# Fitting a nanobody to the bacterial protein C0603_09020

This site on the bacterial UPF0102 protein C0603_09020 mixes two kinds of chemistry. Leucine, methionine and phenylalanine side chains lie among lysines, glutamates and glutamines, where a helix meets strands and loops. A binder has to cover the greasy parts without stranding polar groups away from water.

The target sequence, possibly a single domain: MSLLFGNKGEKKATDFLKKKGYKLLDKNYRCKYGEIDIIMEIGDILVFIEVKARSSEKYGLGYESVTTSKQEKLLKTAQTYMSENGERAARFDVVSIDGDKITHIENAF

The starting nanobody: DVQLVESGGGLVQAGGSLGLSCAASGTIYRILFTGWYRQAPGKQREMVATSVTSSLKPYADSAKGRFTISRDNAKNTVYLQMNSLKPEDTAVYYCNYLLNTRNSPDEDYWGQGTQVTVSS

Structure prediction before any mutation:
């Protein structure tokens, strides 16, 4: 995973979602199980966000671009975050970035 | 020691419904989350639905709108209500608990599996 793309893509995703009214809570959250790229909130809803690159390659969006092993790590990491910061209504989203085109998939998994 | 007891599988016609349950018992200190996975012949085990918390319940795309996960914390039991079943849903379904016992690390525990067969 390239840190250079991740940082630029994560900033683009964060700025895009802020324009939609999301508030940033954390980024690059890590625990013993894995990491989550961006954690935001919208209203009372906590949103765990995975940022995906969609350069010129043909990839599916949303759930199909997240492997079973990656999903398991994300689930455990989200549970850890919520155990540390309190339970609340939550969901997983994907933000796909292809150059200047940004696609936001709510409830991606 | 921890034991998982799955029930509710069986044979059903396409369009029908089944409810699965999985009760966890034993020396459980904390349940972190629970979920349902399935494995069709020749395929890898895949997530169907997970109850990470009461407020975070991810579903596989194939399950969204048709399946509902719920849990009863008083009974340490997780449920999967499966509606509008399709032949593609035919698989062995496994419950999963991420939990710990006192003085042990968090571990995944898996049920023995229950067969769900959906005929056309």
């Amino acid at each position: 995973m390239s840190l250079l793309f991740g940082n630029k893509g994560e900033k683009k995703a964060t700025d895009f979602l802020k324009k939609k009214g999301y508030k940033l809570l954390d980024k690059n959250y890590r625990c013993k199980y894995g990491e989550i790229d961006i954690i935001m909130e919208i209203g009372d809803i906590l949103v765990f966000i995975e940022v995906k690159a969609r350069s010129s390659e043909k990839y599916g969006l949303g759930y199909e671009s997240v492997t079973t092993s990656k999903q398991e790590k994300l689930l455990k990491t989200a549970q850890t975050y919520m155990s540390e910061n309190g339970e609340r209504a939550a969901r997983f989203d994907v933000v796909s970035i292809d150059g200047d085109k940004i696609t936001h998939i709510e409830n991606a998994f | 020691d921890v034991q998982l007891v799955e029930s509710g599988g069986g044979l059903v016609q396409a369009g029908g419904s089944l409810g699965l349950s999985c009760a966890a018992s034993g020396t459980i200190y904390r349940i972190l989350f629970t979920g349902w996975y399935r494995q069709a012949p020749g395929k890898q085990r895949e997530m169907v639905a997970t109850s990470v918390t009461s407020s975070l319940k991810p579903y596989a795309d194939s399950a969204k709108g048709r399946f509902t996960i719920s849990r009863d914390n008083a009974k340490n039991t997780v449920y999967l209500q499966m509606n509008s079943l399709k032949p593609e849903d035919t698989a062995v379904y496994y419950c999963n608990y991420l939990l710990n016992t006192r003085n042990s690390p968090d571990e995944d525990y898996w049920g023995q599996g229950t067969q769900v067969t959906v005929s056309s």

All structures and binding effects here come from computation, not experiment. Numbering runs sequentially along each chain, without an antibody scheme. Replacements are always in the binder, and each design is compared with its parent, the best design so far.

## 1. V52Q and P58M

Both positions are in CDR2: V52 rests on target L75 and Q79, and P58 on target F92 and F109. The variant is predicted to bind less well, so the parent stays. It has no reliable pose. Putting an amide against L75 may be costly, but the two replacements cannot be separated.

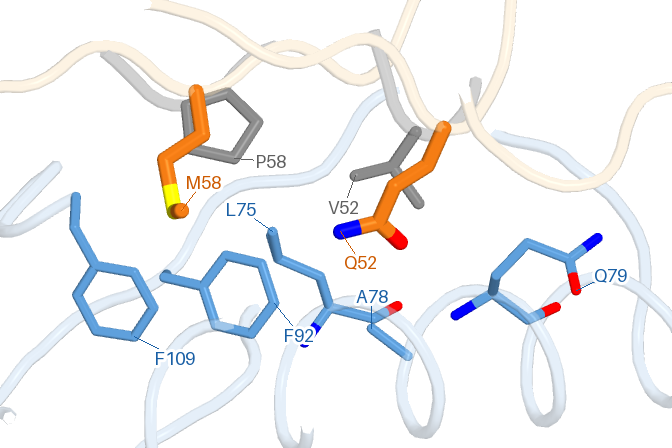
V52Q and P58M laid onto the parent's pose near target L75, Q79, F92 and F109, with old side chains gray, new ones orange and target residues blue. Only one of the repeated predictions is pictured each time, with dashes for its possible hydrogen bonds; the text follows the consensus of the predictions, so the two can differ.

## 2. Y59F and L98V

Y59 in CDR2 grazes target F109, while L98 in CDR3 lies against target K76. By the model's reckoning, this variant is a weaker binder, and it is dropped. Its placement is uncertain. Valine may be too short to reach the lysine's hydrocarbon stem, though the lost tyrosine hydroxyl could also matter.

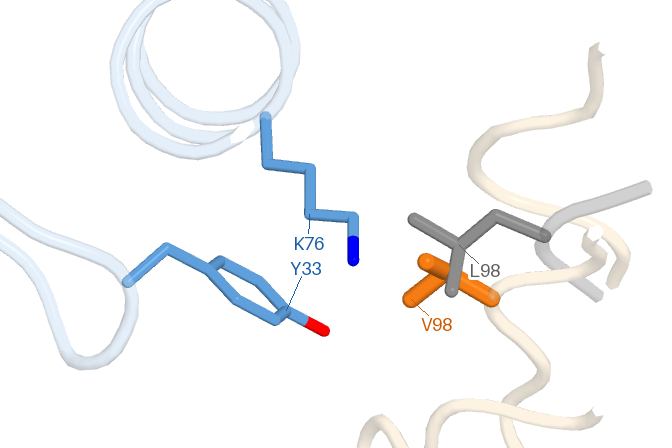
L98V beside target Y33 and K76.

## 3. I31P and P58A

I31 in CDR1 has no lasting target contact, and P58 sits on target F92 and F109. The pair is predicted to improve binding greatly, and the variant becomes the parent.

The nanobody shifts. A58 now meets target L75, framework Y37 and M47 engage target E72, and V52 reaches target M82. Binder T50 leaves L75, while binder K64 loses its hydrogen bond to N107 and binder D108 its salt bridge to K76. P31 has no steady partner at this stage. Moving a proline from one loop to another changes backbone freedom in both, which may permit the new seating.

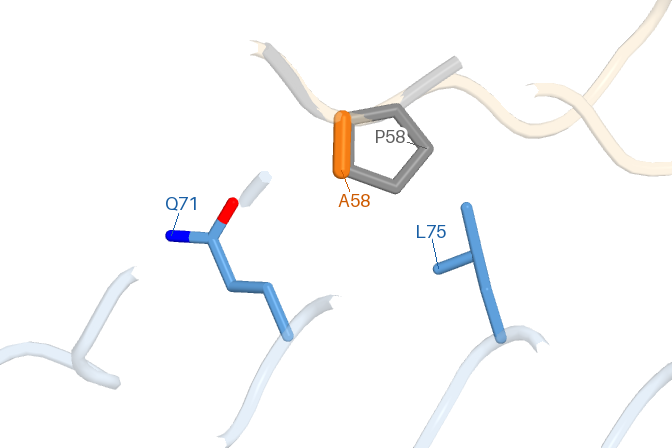
P58A with target Q71 and L75, the old binder laid onto the new pose.

## 4. S55Y

S55 in CDR2 hydrogen-bonds to the backbone of target A90. With tyrosine here, the predicted grip tightens, and the replacement is kept. Y55 lies across target R88, A89 and A90, and binder A58 picks up Q71. A broad ring covering this stretch seems worth more than the serine's hydrogen bond.

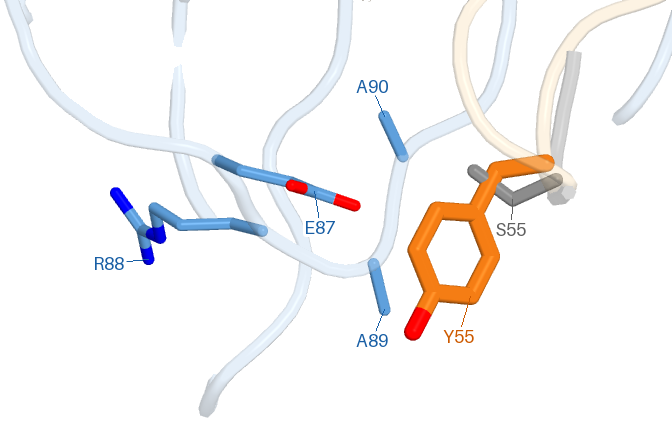
S55Y against target E87, R88, A89 and A90.

## 5. T53H

T53 in CDR2 leans on target E87. The replacement compromises predicted affinity and is discarded. H53 adds a hydrogen bond to E87, but neighboring V52 loses target M82. Presumably a bond to a well-hydrated glutamate gains too little to offset the disturbed packing.

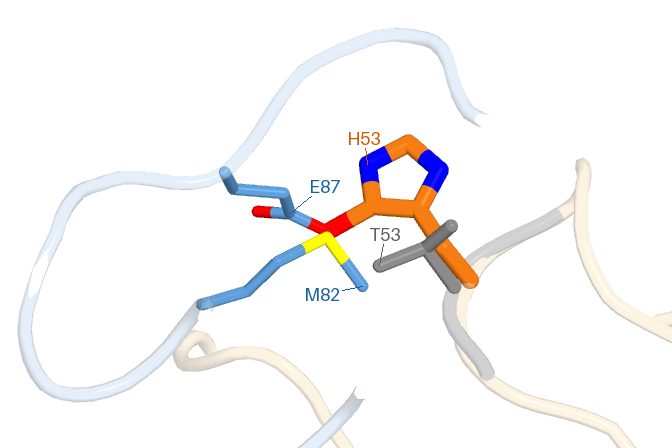
T53H near target M82 and E87.

## 6. R30G and D106S

R30 in CDR1 has no regular partner on the target. D106 in CDR3 forms a salt bridge with target K32 and a hydrogen bond with target Y33. The variant is predicted to bind better, and takes over as parent.

S106 hydrogen-bonds to both residues, so the charge appears dispensable. G30 has no steady contact, and V52 loses target M82. These contacts do not explain the gain, and neither replacement can claim it alone.

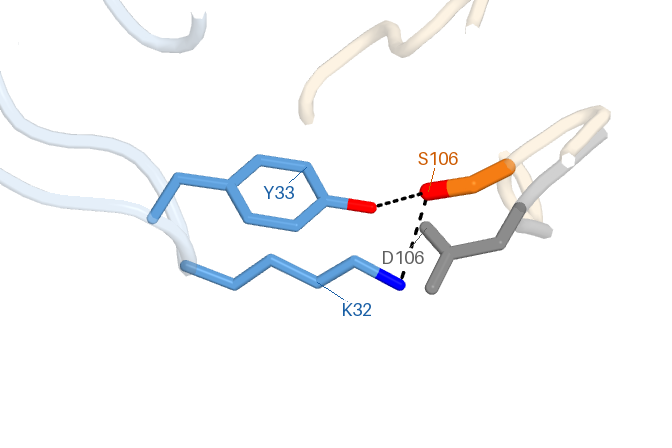
D106S beside target K32 and Y33.

## 7. S51Y and L56F

In CDR2, S51 only brushes target L75, whereas L56 nestles among target F48, L75, A90, R91 and F92. The model rates this variant a far weaker binder, and the parent stands. No dependable pose emerges. Adding two rings around an already filled hydrophobic patch probably crowds it.

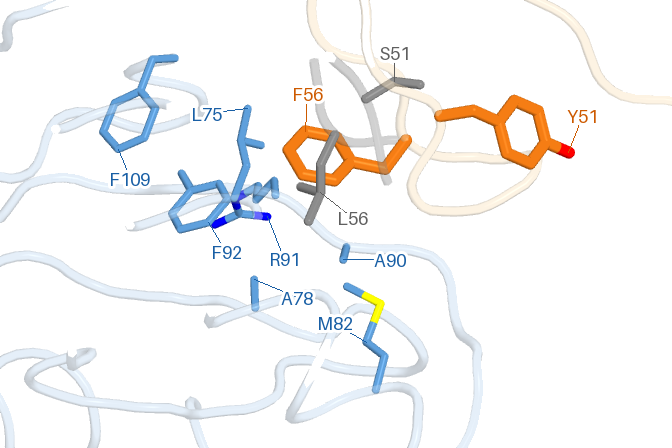
L56F and S51Y near target L75, M82, A90, R91 and F92.

## 8. Y55Q and A58Q

Y55 covers target R88 through A90, and A58 touches target Q71 and L75. The pair is expected to impair binding and is not kept. Q58 retains alanine's partners, but Q55 only skims A89 and A90. Although binder V52 and T53 gain target M82, that seemingly fails to make up for the missing ring.

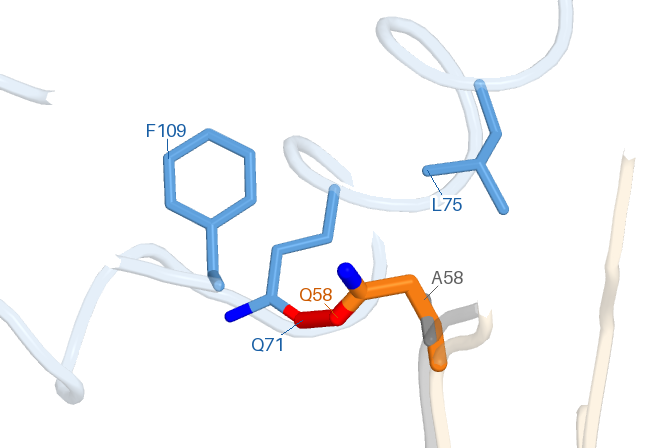
A58Q with target Q71, L75 and F109.

## 9. V52S and L98Y

V52 sits on target L75 and Q79, and L98 now contacts target Y33 as well as K76. The modelled grip loosens sharply, so both are rejected. The binder cannot be placed with confidence. Serine may leave L75 poorly covered, tyrosine may not fit leucine's space, or both.

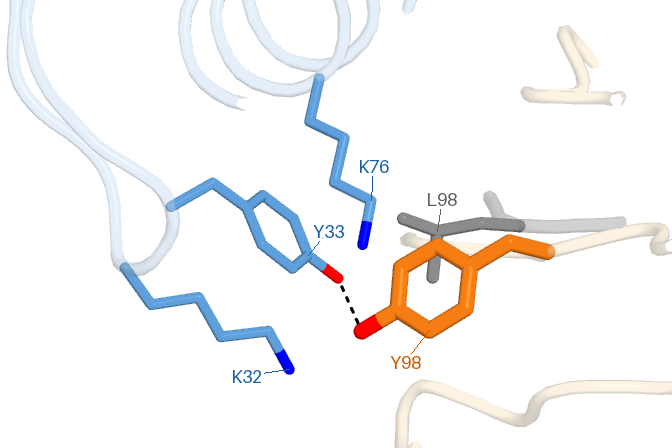
L98Y near target K32, Y33 and K76.

## 10. P31F and R102Y

In the current parent, P31 lies against target M82, S83 and E87, with a backbone hydrogen bond to Q79. R102 in CDR3 touches target Y29 and C31, and holds E84 by a salt bridge and a backbone hydrogen bond. These replacements severely compromise predicted affinity and are set aside.

F31 keeps proline's contacts. Y102 moves to target T80, S83 and E84, giving up the salt bridge along with Y29 and C31. That is the more visible loss, though proline's rigidity may also be missed.

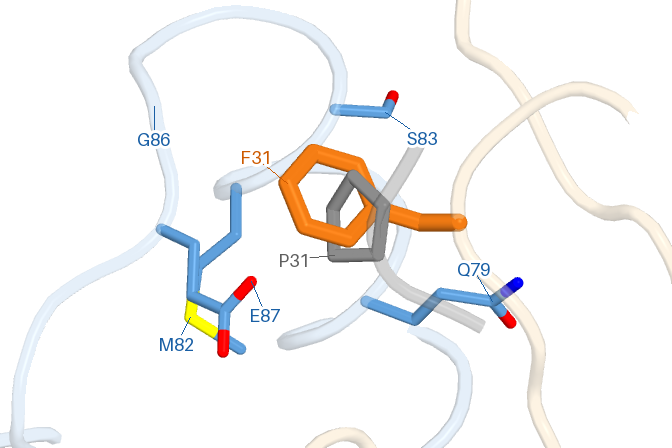
P31F against target Q79, M82, S83 and E87.

## 11. T101S

T101 in CDR3 sits at the fringe of target T80, S83 and E84. The variant is predicted to bind about equally well, so threonine stays. S101 gains a hydrogen bond to E84 while binder S106 loses its bond to Y33, perhaps an even trade.

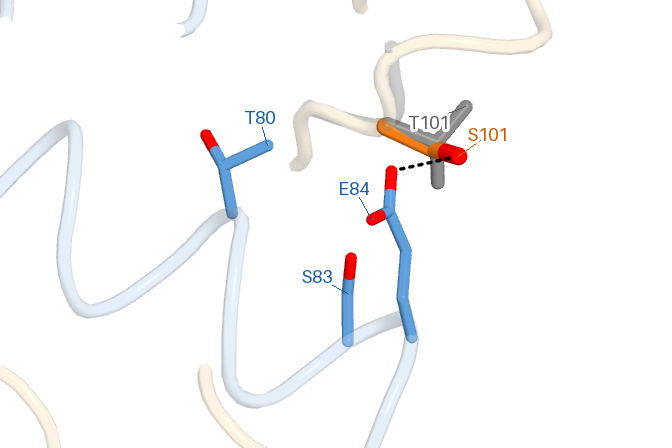
T101S near target T80, S83 and E84.

## 12. L99H and N100L

In CDR3, L99 grazes target Q79 and S83. N100 rests on target Y33 and hydrogen-bonds to T80, with backbone bonds to Q79 and S83. By the model's reckoning, this is a much weaker binder, and it goes no further.

H99 remains peripheral. L100 keeps the backbone bonds and adds packing on K76 and Q79, but cannot bond to T80. Binder L98 also loses Y33, and S106 its bond to K32, suggesting that the asparagine helps organize the loop.

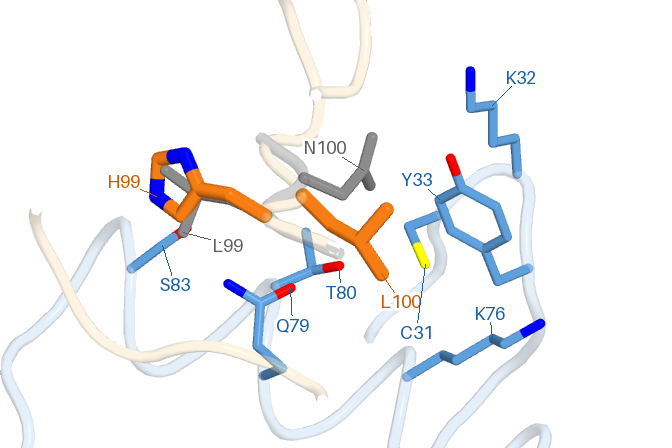
N100L and L99H near target Y33, K76, Q79, T80 and S83.

## 13. Y55A and L56R

Y55 spans target R88 through A90, and L56 fills the patch by target F48, L75 and F92. Together the replacements are predicted to impair binding badly, and the parent is retained. There is no trustworthy pose. Removing the ring and pushing a positive charge into a greasy patch beside target R91 are both plausible causes.

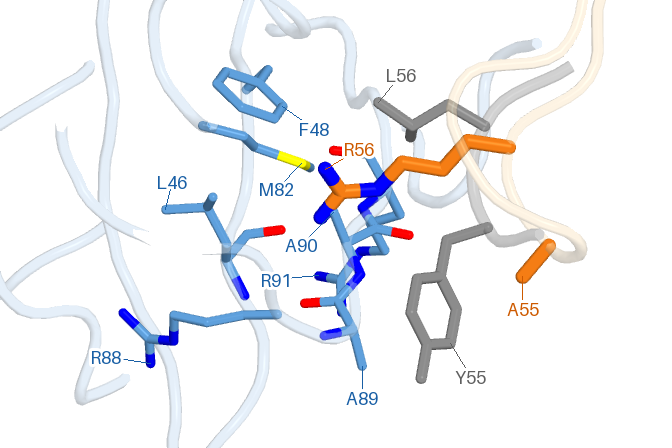
L56R and Y55A laid onto the parent's pose near target F48, R88, A89, A90 and R91.

## 14. L99F

L99 makes only glancing contact with target Q79 and S83. With phenylalanine, the predicted grip is about the same, and the parent is unchanged. F99 settles on S83, but a ring probably gains little from such a small polar partner.

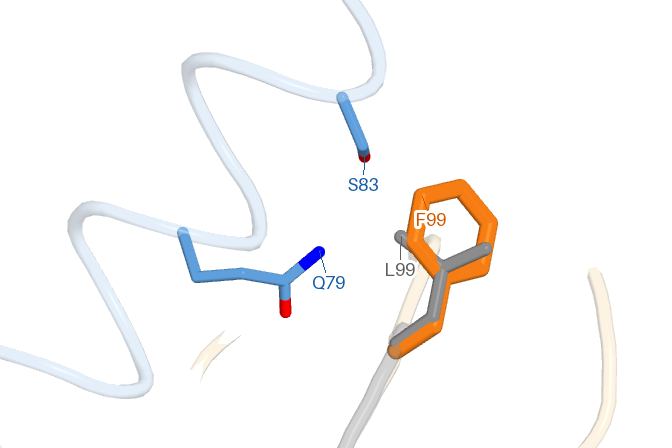
L99F beside target Q79 and S83.

## 15. R102D

R102 pairs with target E84 and lies along target Y29 and C31. The replacement lowers predicted affinity and is dropped. D102 has no steady contact, and the backbone bond to target Q79 passes from binder N100 to L98. Aspartate likely has both the wrong charge for E84 and too little reach.

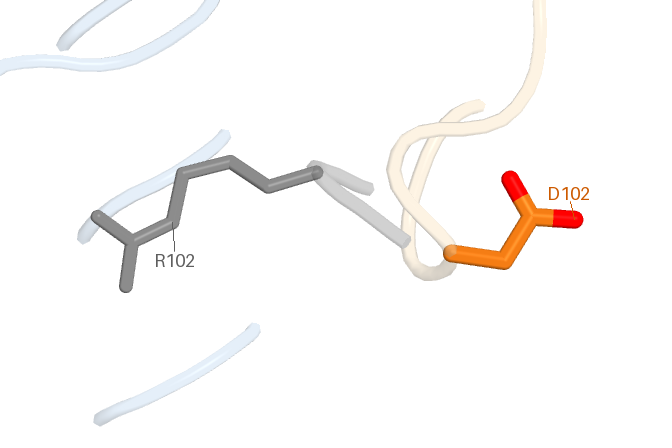
R102D with the old binder laid onto the new pose, where no target residue is close enough to draw.

## 16. P31I and Y55S

These restore two starting residues. P31 contacts target Q79, M82, S83 and E87, and Y55 covers target R88 through A90. The variant is expected to bind far worse and is rejected. Its pose is unresolved. The result fits the earlier gain from tyrosine, but leaves proline's own contribution unsettled.

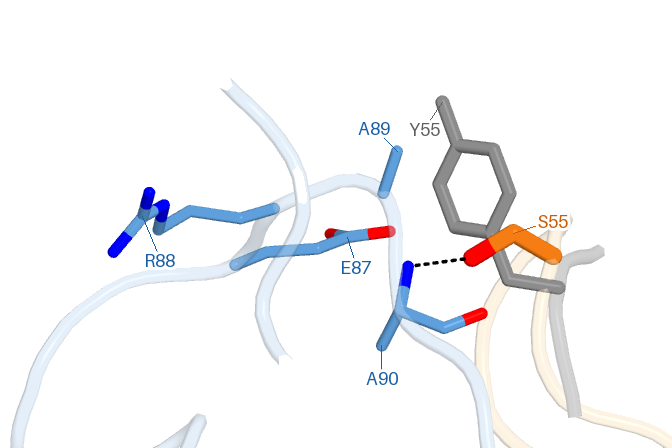
Y55S near target E87, R88, A89 and A90.

## 17. L98R

L98 lies against target Y33 and K76. The model makes the arginine variant a far weaker binder, so leucine stays. R98 hydrogen-bonds to Y33 but leaves K76, while binder P31, N100 and S106 each lose a contact. A longer, positive side chain beside the lysine probably unsettles the surrounding interface.

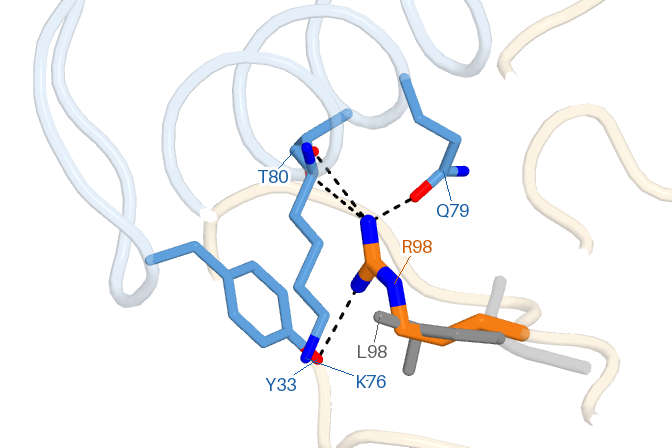
L98R near target Y33, K76, Q79 and T80.

## 18. V52W and L99S

V52 contacts target L75 and Q79, while L99 hardly reaches target Q79 and S83. The pair severely impairs computed binding and is discarded. No clear pose is found. Tryptophan's bulk against the helix is the likelier cause, although serine at 99 is never tested alone.

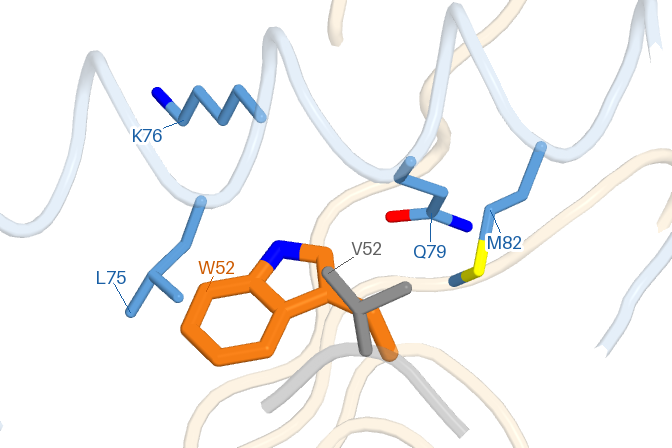
V52W near target L75, K76, Q79 and M82.

## 19. Y55W and R102D

Y55 lies on target R88 through A90, and R102 forms its salt bridge with target E84. The predicted grip loosens, and the parent stays. W55 keeps R88 and A89 but loses A90. D102 hydrogen-bonds to target S83, yet sits close to the like charge of E84. Since R102D is unfavorable alone, tryptophan's effect remains unclear.

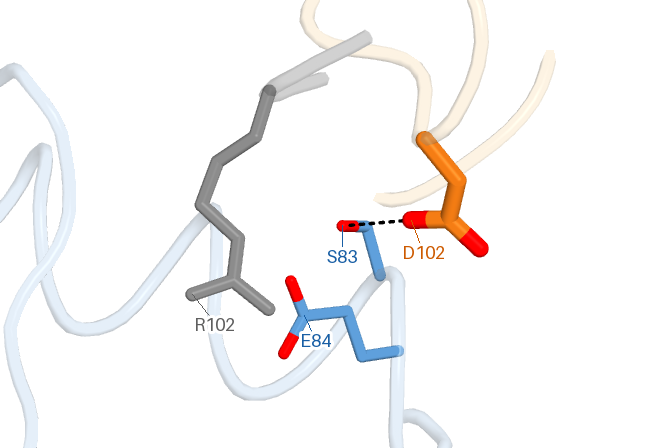
R102D with target S83 and E84, the old binder laid onto the new pose.

## What this target wants from a binder

Design 6 is the best overall, carrying R30G, I31P, S55Y, P58A and D106S. It is predicted to bind far better than the start, with a confidently modelled interface.

Its sequence: DVQLVESGGGLVQAGGSLGLSCAASGTIYGPLFTGWYRQAPGKQREMVATSVTSYLKAYADSAKGRFTISRDNAKNTVYLQMNSLKPEDTAVYYCNYLLNTRNSPSEDYWGQGTQVTVSS

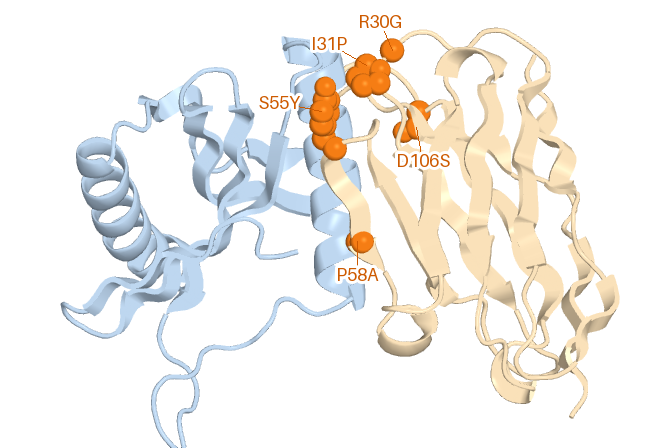
The final complex, with the target pale blue, the binder pale orange and side chains that differ from the start as orange spheres.

The predictions favor compact hydrophobic residues around target L75: binder V52 and A58, with L56 reaching toward F48 and F92. Tyrosine at binder position 55 suits the R88 to A90 stretch, and threonine at 53 is preferred to histidine. P31 and F33 in CDR1 lie along the target helix, while framework Y37 and M47 meet target E72.

In CDR3, the predictions favor leucine at 98 against target Y33 and K76, asparagine at 100 for T80, and arginine at 102 for E84. A neutral serine at 106 can serve K32 and Y33, and positions 99 and 101 tolerate the modest changes tried alone.

The clearest things to avoid are arginine at 98 and aspartate at 102, each of which brings a like charge toward the target. Bulky or polar replacements at 52 and 56 also fare poorly, though that evidence comes only from pairs. An added hydrogen bond is not enough to improve predicted binding when it comes at the cost of nearby packing.